The starting design was an 81-residue helical minibinder, set against the Swiss Army Knife 2H phosphoesterase domain-containing protein of Legionella.

Target sequence: MKEHFEQYNMIHLSCKTALNKAGTLKTEGLLEQCDNYCYLKIDDDYIHLIYPILSAHYDVDKPDYFRLPEDVGAHISVIYPEENVTLNREHIGQKHFFRVDGLIKAKFGLKEYFVLSVTSPTLAVFRQKYYLDPKPTFKGQQVVFHITVGVRTEPDNIIIE

Starting binder: SEEDKFFKDYAKKVGNAFVPDPELRKLLEKLVEKILKNPELKKKMLELFDKITDAADAGPREETKKAAQEFVDALKEIEKQ

Co-folded model of the target and the binder:
Amino acid sequence: MKEHFEQYNMIHLSCKTALNKAGTLKTEGLLEQCDNYCYLKIDDDYIHLIYPILSAHYDVDKPDYFRLPEDVGAHISVIYPEENVTLNREHIGQKHFFRVDGLIKAKFGLKEYFVLSVTSPTLAVFRQKYYLDPKPTFKGQQVVFHITVGVRTEPDNIIIE
Amino acid sequence: SEEDKFFKDYAKKVGNAFVPDPELRKLLEKLVEKILKNPELKKKMLELFDKITDAADAGPREETKKAAQEFVDALKEIEKQ
């Protein structure tokens, strides 16, 4: 479909209650790895405390990051598995910092992602050590660093029969 | 085209990351042009790529392996057509 190909469209959201709550949380995390997926593990309260605020204003589901014990929880994706990088385990446990820039909604295929956009110069430099663009690639498109706090699936497949 | 380049790049990345068998990755490369000529196959394949990446984004899950196998099964079915 044409929408899957096009550059994702970010829509800025002005939910002050959610942004104020984000401002009370730690802006740091530890690098973690599973297989070829590298992410910054952050305070789970980014999802546990912010998702309920979003669900009061939007038709949105909680991200499915807490279902299994090995699930990542709240995180910032640093290097996606499809970026095909062999990661050096020496980086596991490194601390990185970020700044929350805002709340945005972006659509990829049949899903809308509600995310806190973030800036982290040290994560961008980390990616460049692996000869990657400073921005991650997700579902074939460059994205800003972000914390996914809500997801909405388009209803067309769910409502048939 | 730009859409074809996007598909080829995405397919190659998903194949390299989630399909360990190099013969199956070669099958994907063989079938890519056939898939691109058929909008319904292209859509189905993109949905499978998204399913794999969505599952992998949550952690090391059996759902990722299952989605990757679903992708492989789809390739084998396309080869028969």

The binder's first helix laid Phe6, Tyr10 and Phe18 against the target. From helix 3, Asp54 paired with target Lys111 and Lys139, while Asp57 hydrogen-bonded to target Tyr37, Tyr65, His75 and Ser77. The next loop and the beginning of helix 4 faced a charged target loop containing Asp64, Arg67 and Asp71.

All structures and effects on binding described here were computed by a predictive model, and none was measured at the bench. Each round made its swaps in the best design so far, called the template, and was judged against it.

## Round 1: Ala17Ser

Ala17, in helix 1, rested against target Glu82 and made a backbone hydrogen bond with target Asn84. The swap to serine was expected to hurt. The binder could no longer be placed reliably, so the cause is uncertain, although serine's lower preference for helices may have contributed.

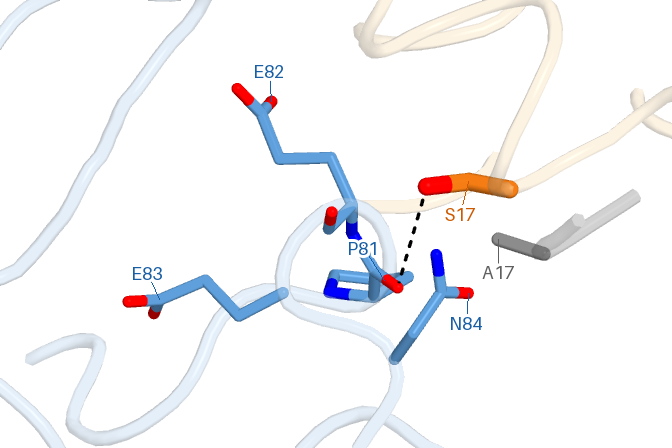
Ala17Ser near target Pro81, Glu82 and Asn84, with the old side chain gray, the new one orange and target residues blue. The close-ups each come from a single predicted structure, whose polar contacts are dashed; a bond that most other predictions lack is treated as absent in the text.

## Round 2: Asp50Val

Asp50, in helix 3, lay against target Lys139. Valine was computed to be about neutral, and the template was retained. The binder adopted a different orientation, with Val50 touching target Leu110 and Thr153. New nonpolar contact may have offset the loss of an acid beside a lysine.

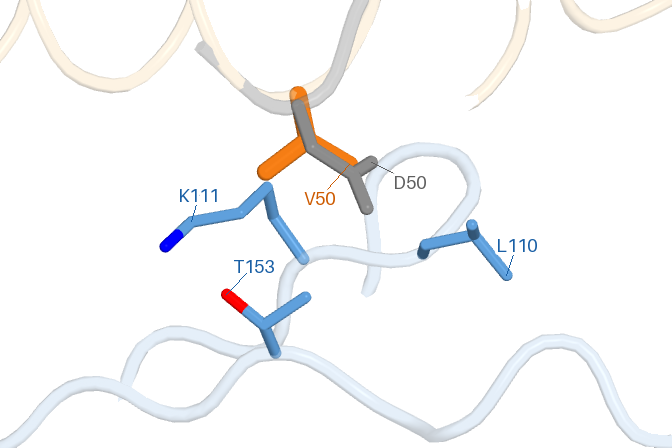
Asp50Val with target Leu110, Lys111 and Thr153, the old binder overlaid on the new pose.

## Round 3: Arg61Tyr

Arg61, in helix 4, formed salt bridges with target Asp64 and Asp71, hydrogen-bonded to the Asp64 backbone and touched target Leu68. The tyrosine variant was predicted to bind far more weakly. No dependable arrangement emerged, plausibly because a neutral ring cannot replace a positive group between two acids.

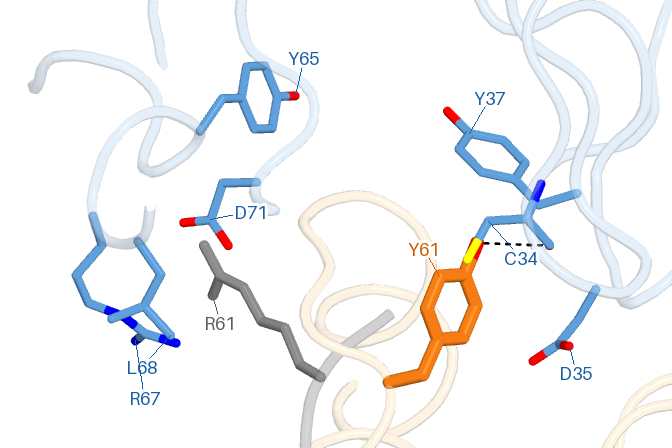
Arg61Tyr amid target Cys34, Asp35, Arg67, Leu68 and Asp71.

## Round 4: Lys43Glu

Lys43, in helix 3, touched target Met1. Reversing its charge left predicted binding essentially unchanged, and the swap was not kept. Glu43 only grazed Met1, and binder Ala17 lost contact with target Glu82. Charge at position 43 apparently mattered little in this arrangement.

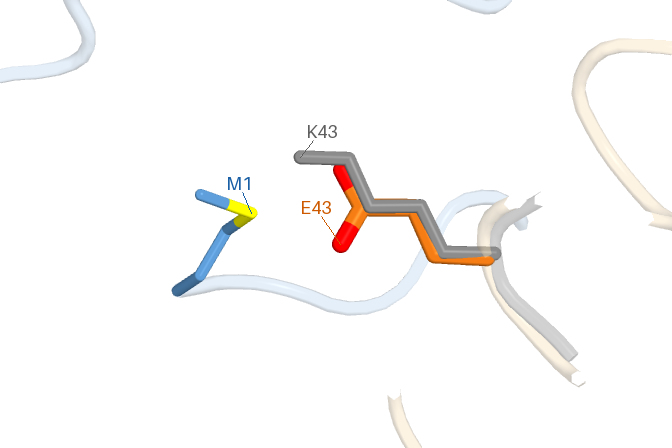
Lys43Glu beside target Met1.

## Round 5: Phe18Leu

Phe18, in helix 1, sat against target Pro81. Leucine was computed to be strongly unfavorable, leaving the binder's position uncertain. Aromatic rings stack well on proline, which suggests that this site needed a flat face as well as hydrophobicity.

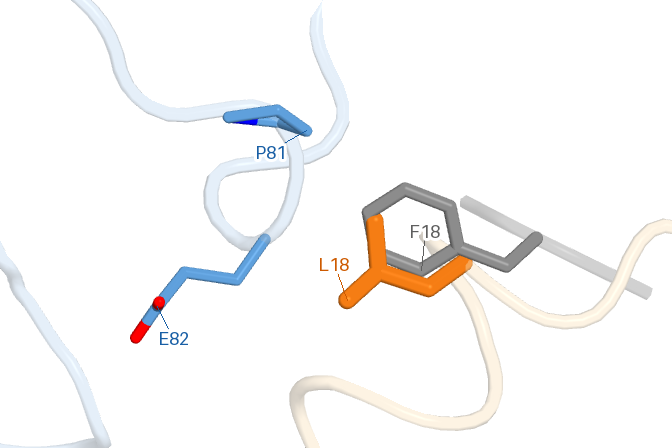
Phe18Leu beside target Pro81 and Glu82.

## Round 6: Pro60His

Pro60, in the loop after helix 3, contacted target Cys34 and Glu70. Histidine there was expected to hurt. It hydrogen-bonded to target Asp71 and the backbone of target Asp64, but binder Arg61 lost both its bonds to Asp64. A mostly neutral side chain may have been poor compensation for that salt bridge, even with contacts gained along helix 3.

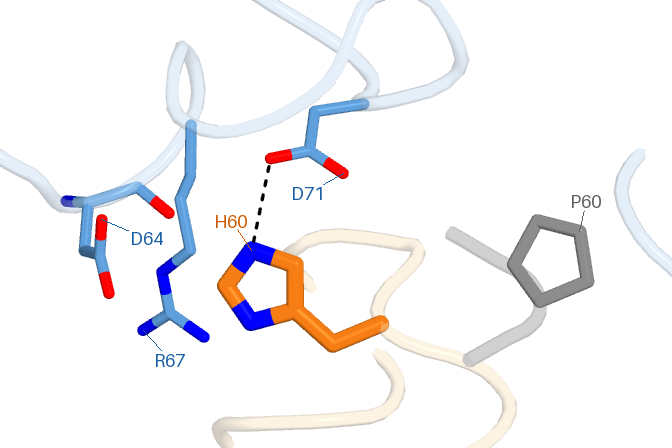
Pro60His with target Asp64, Arg67 and Asp71, the old binder overlaid on the new pose.

## Round 7: Lys43Tyr

Binder Lys43, still next to target Met1, was exchanged for tyrosine. This variant was predicted to bind more weakly. The ring reached target Leu110, while binder Asp57 lost its hydrogen bond to target Tyr65. Accommodating the ring may have disturbed the fit farther along the helix.

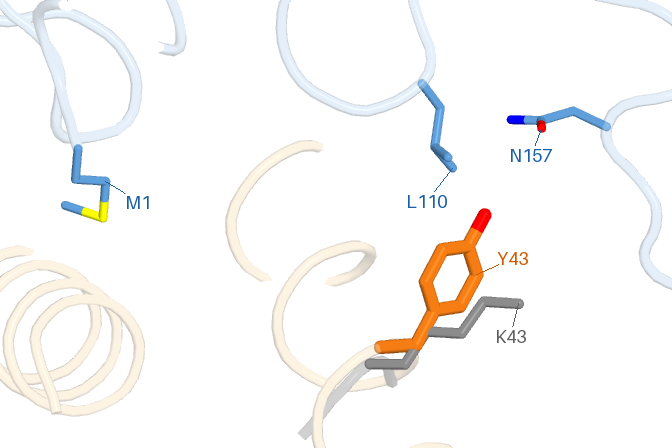
Lys43Tyr near target Met1, Leu110 and Asn157.

## Round 8: Tyr10Lys

Tyr10, in helix 1, leaned on target Lys139. The swap to lysine was expected to hurt badly, and it yielded no trustworthy placement. A likely explanation is that it removed a broad packing surface and brought two positive charges together.

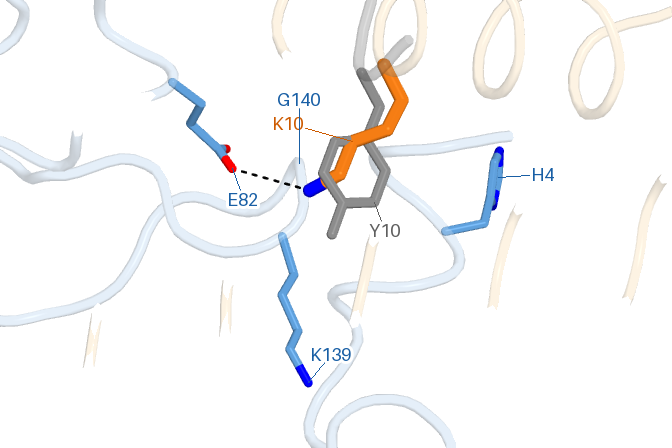
Tyr10Lys near target His4, Glu82, Lys139 and Gly140.

## Round 9: Phe6His and Arg61Leu

Binder Phe6 nestled against target His4, Phe5 and Gly140, while binder Arg61 bridged target Asp64 and Asp71. Replacing both was computed to be highly unfavorable, with no well-defined complex. Losing the arginine's charge would fit round 3, but the histidine's share could not be separated.

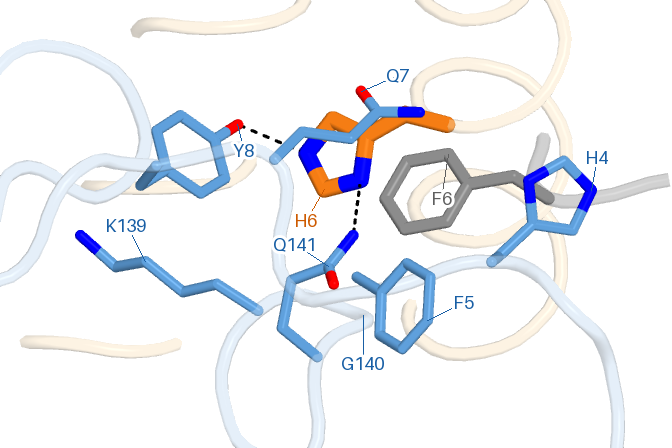
Phe6His near target His4, Phe5, Lys139, Gly140 and Gln141.

## Round 10: Pro60Arg

The template was still the starting design, with Pro60 against target Cys34 and Glu70. With arginine there, the binder was predicted to bind more tightly, and it became the new template.

Arg60 formed salt bridges with target Asp64 and Asp71, hydrogen-bonded to the Asp64 backbone and lay along target Leu68. Unlike histidine, it offered a full positive charge, which seemingly outweighed the nearness of target Arg67. The binder also shifted. Its Phe6 left target Gly140 and met Phe108, Gly109 and Lys139, while its Lys13 and Ala17 lost backbone hydrogen bonds with target Asn84.

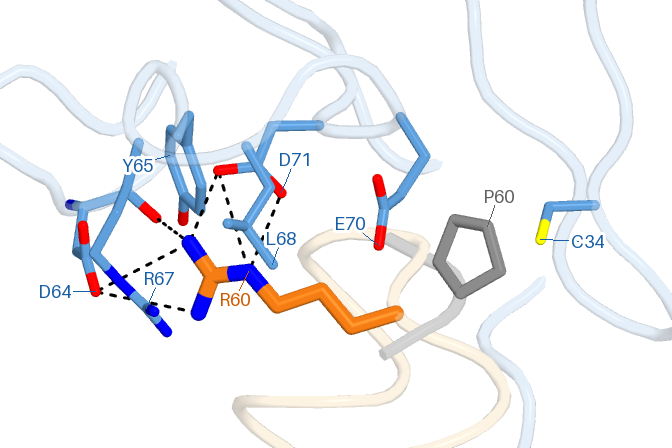
Pro60Arg among target Cys34, Asp64, Arg67, Leu68, Glu70 and Asp71.

## Round 11: Glu47Gln

Glu47, in helix 3, now rested on target Leu110. Glutamine was computed to be favorable and was carried forward. It preserved that contact and added a hydrogen bond to target Asp156. The probable advantage is that an amide can donate a hydrogen bond to an acid that would repel the similarly shaped glutamate.

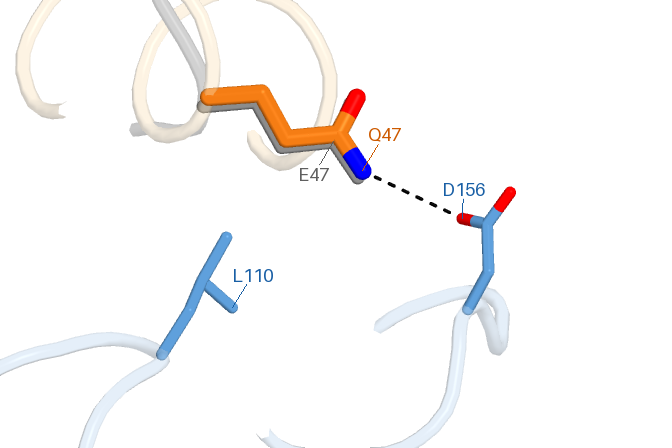
Glu47Gln beside target Leu110 and Asp156.

## Round 12: Phe18Tyr

Binder Phe18 touched target Pro81 and Glu82 in this template. Adding a hydroxyl was expected to help, and tyrosine joined the template. The ring stayed on Pro81 and gained a hydrogen bond to Glu82, probably adding to the aromatic packing that leucine had lacked. Elsewhere, binder Lys13 reached target Gly140, while binder Asn16 and Ala56 released target Asn84 and Pro81, respectively.

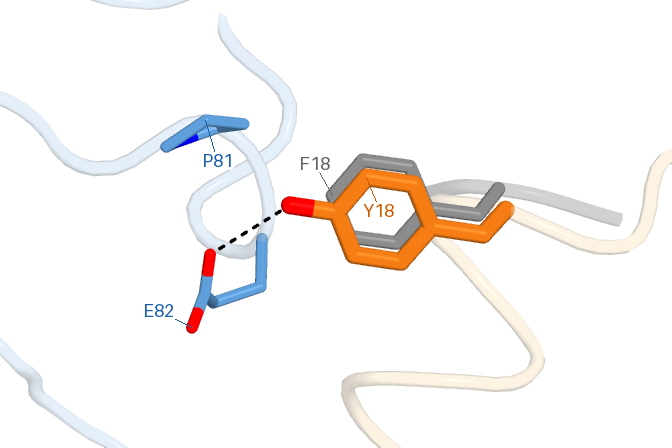
Phe18Tyr beside target Pro81 and Glu82.

## Round 13: Glu63Lys

Glu63, in helix 4, made a salt bridge with target Arg67. The lysine variant was predicted to bind more weakly. Lys63 touched target Leu68 but put its positive charge near Arg67, presumably turning attraction into repulsion. Binder Lys43 also lost a hydrogen bond to the backbone of target Pro155.

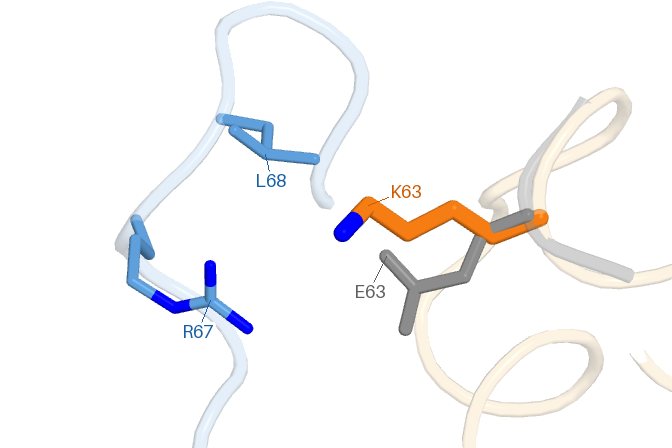
Glu63Lys beside target Arg67 and Leu68.

## Round 14: Lys43Ala

In the template, binder Lys43 lay across target Leu110 and bonded to the backbone of target Pro155. Shortening it to alanine was computed to be unfavorable. The methyl group scarcely reached Leu110 and could make no such bond. A position that tolerated charge reversal in round 4 seemed to have acquired a role as the interface changed.

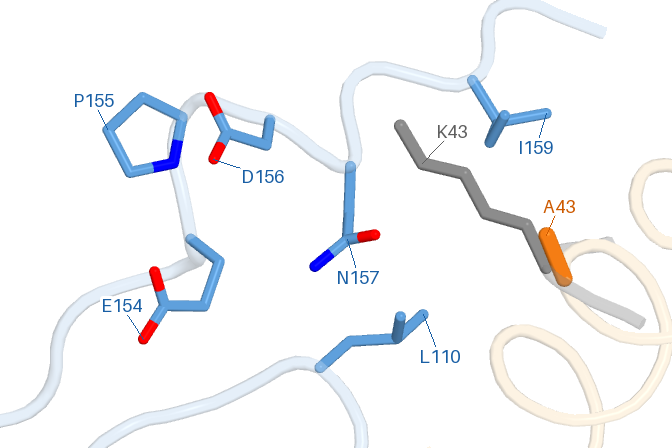
Lys43Ala near target Leu110, Pro155 and Asp156.

## Round 15: Lys13Gly and Asp57Met

Lys13, in helix 1, touched target Glu82 and Gly140. Binder Asp57 by now made a backbone hydrogen bond with target Tyr37, contacted target Tyr80 and sat near the like charge of Glu82. Together, the swaps were expected to help, and both entered the template.

Met57 settled among target Tyr37, Tyr80, Pro81 and Phe138, whereas Gly13 hardly met Glu82. Binder Asp9, Ala17 and Asp54 gained packing against target Gly140, Pro81 and Lys111, respectively. Filling an aromatic patch while removing a repulsion is a plausible explanation, but neither swap was tested alone.

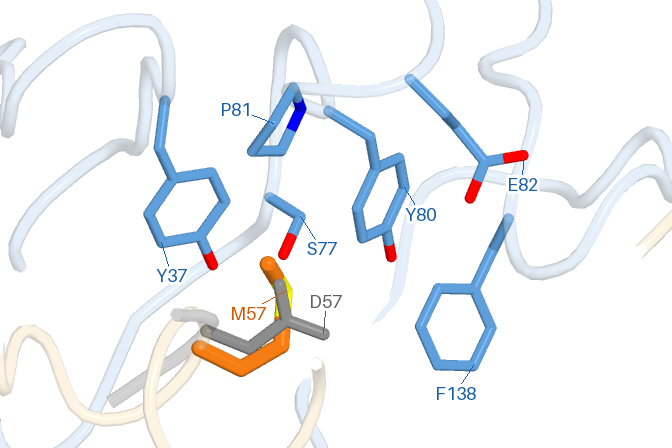
Asp57Met among target Tyr37, Tyr80, Pro81, Glu82 and Phe138.

## Round 16: Arg60Met

Binder Arg60 paired with target Asp64 and Asp71 and lay against target Arg67 and Leu68. With methionine, the design was predicted to bind more weakly. Met60 found no lasting contact, and the binder shifted, drawing its Ala17 and Tyr18 off target Pro81. Length without charge was apparently insufficient.

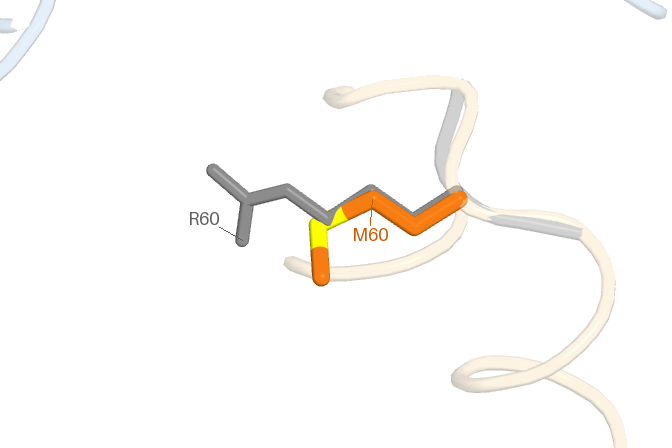
Arg60Met, with the old binder overlaid on the new pose and no target residue near enough to draw.

## Round 17: Ala56Asn

Ala56, in helix 3, only brushed target Tyr37. Asparagine was computed to make little difference and was not adopted. It contacted target Tyr37 and Pro81, but binder Met57 lost those same partners, so gain and loss probably cancelled.

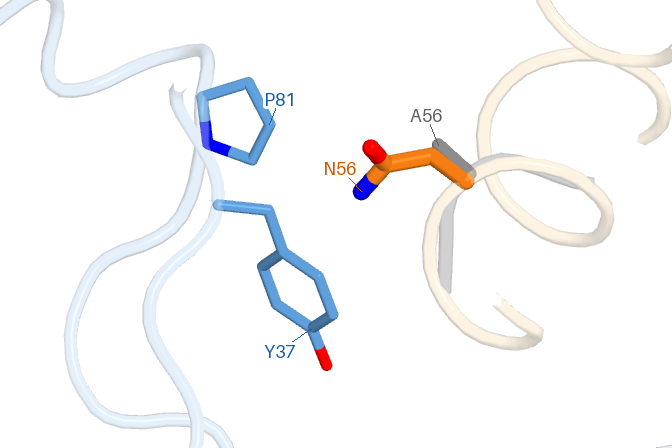
Ala56Asn beside target Tyr37 and Pro81.

## Round 18: Arg60Ile

Binder Arg60, still bridging target Asp64 and Asp71, was replaced by branched, nonpolar isoleucine. The swap was expected to hurt. Like methionine, it had no consistent partner, and the binder moved, losing contacts that included Tyr18 with target Pro81 and Asp50 with target Lys111. This again suggested a need for positive charge.

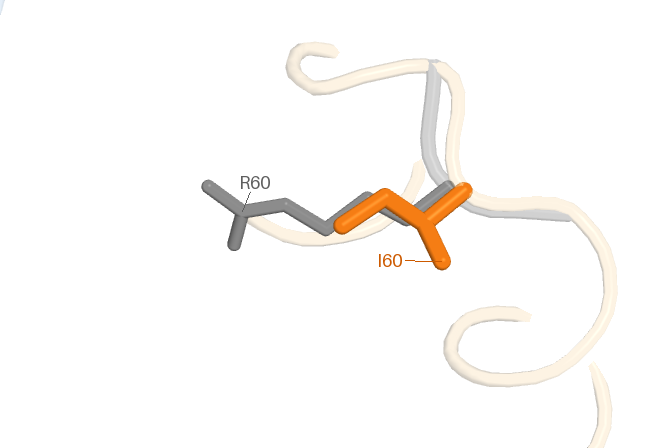
Arg60Ile, with the old binder overlaid on the new pose and no target residue within drawing range.

## The resulting design

The best design combined Lys13Gly, Phe18Tyr, Glu47Gln, Asp57Met and Pro60Arg. It was predicted to bind far more tightly than the starting design, through a confidently modelled interface.

Final binder: SEEDKFFKDYAKGVGNAYVPDPELRKLLEKLVEKILKNPELKKKMLQLFDKITDAAMAGRREETKKAAQEFVDALKEIEKQ

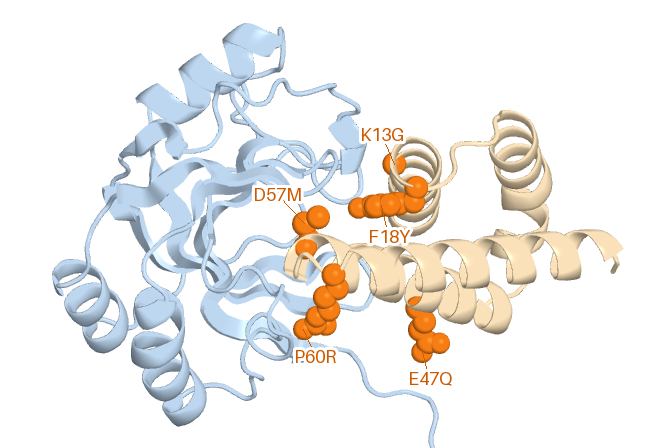
The final complex, with the target pale blue, the binder pale orange and side chains that differ from the start as orange spheres.

Against the target's charged loop, the predictions favored arginine at binder position 60, reaching Asp64 and Asp71, and glutamate at 63, facing Arg67. They also favored keeping binder Arg61, which ended up paired with target Asp35, although it was tested only in its earlier setting.

Along helix 1, they favored aromatic rings at position 10, against target Lys139, and at 18, against target Pro81. Tyrosine did best at 18, though its hydrogen bond to target Glu82 did not persist in the final model. Binder Phe6 added packing around target Phe108 but was never varied alone.

Along helix 3, the preferred design had long hydrogen-bond donors at 43 and 47, covering target Leu110 and reaching Pro155 and Asp156. Its acids at 50 and 54 met target Lys139 and Lys111, and its methionine at 57, introduced alongside glycine at 13, occupied the target's aromatic patch.

The predictions argued against uncharged replacements for either arginine, lysine at 10 or 63, leucine at 18, serine at 17, and alanine or tyrosine at 43.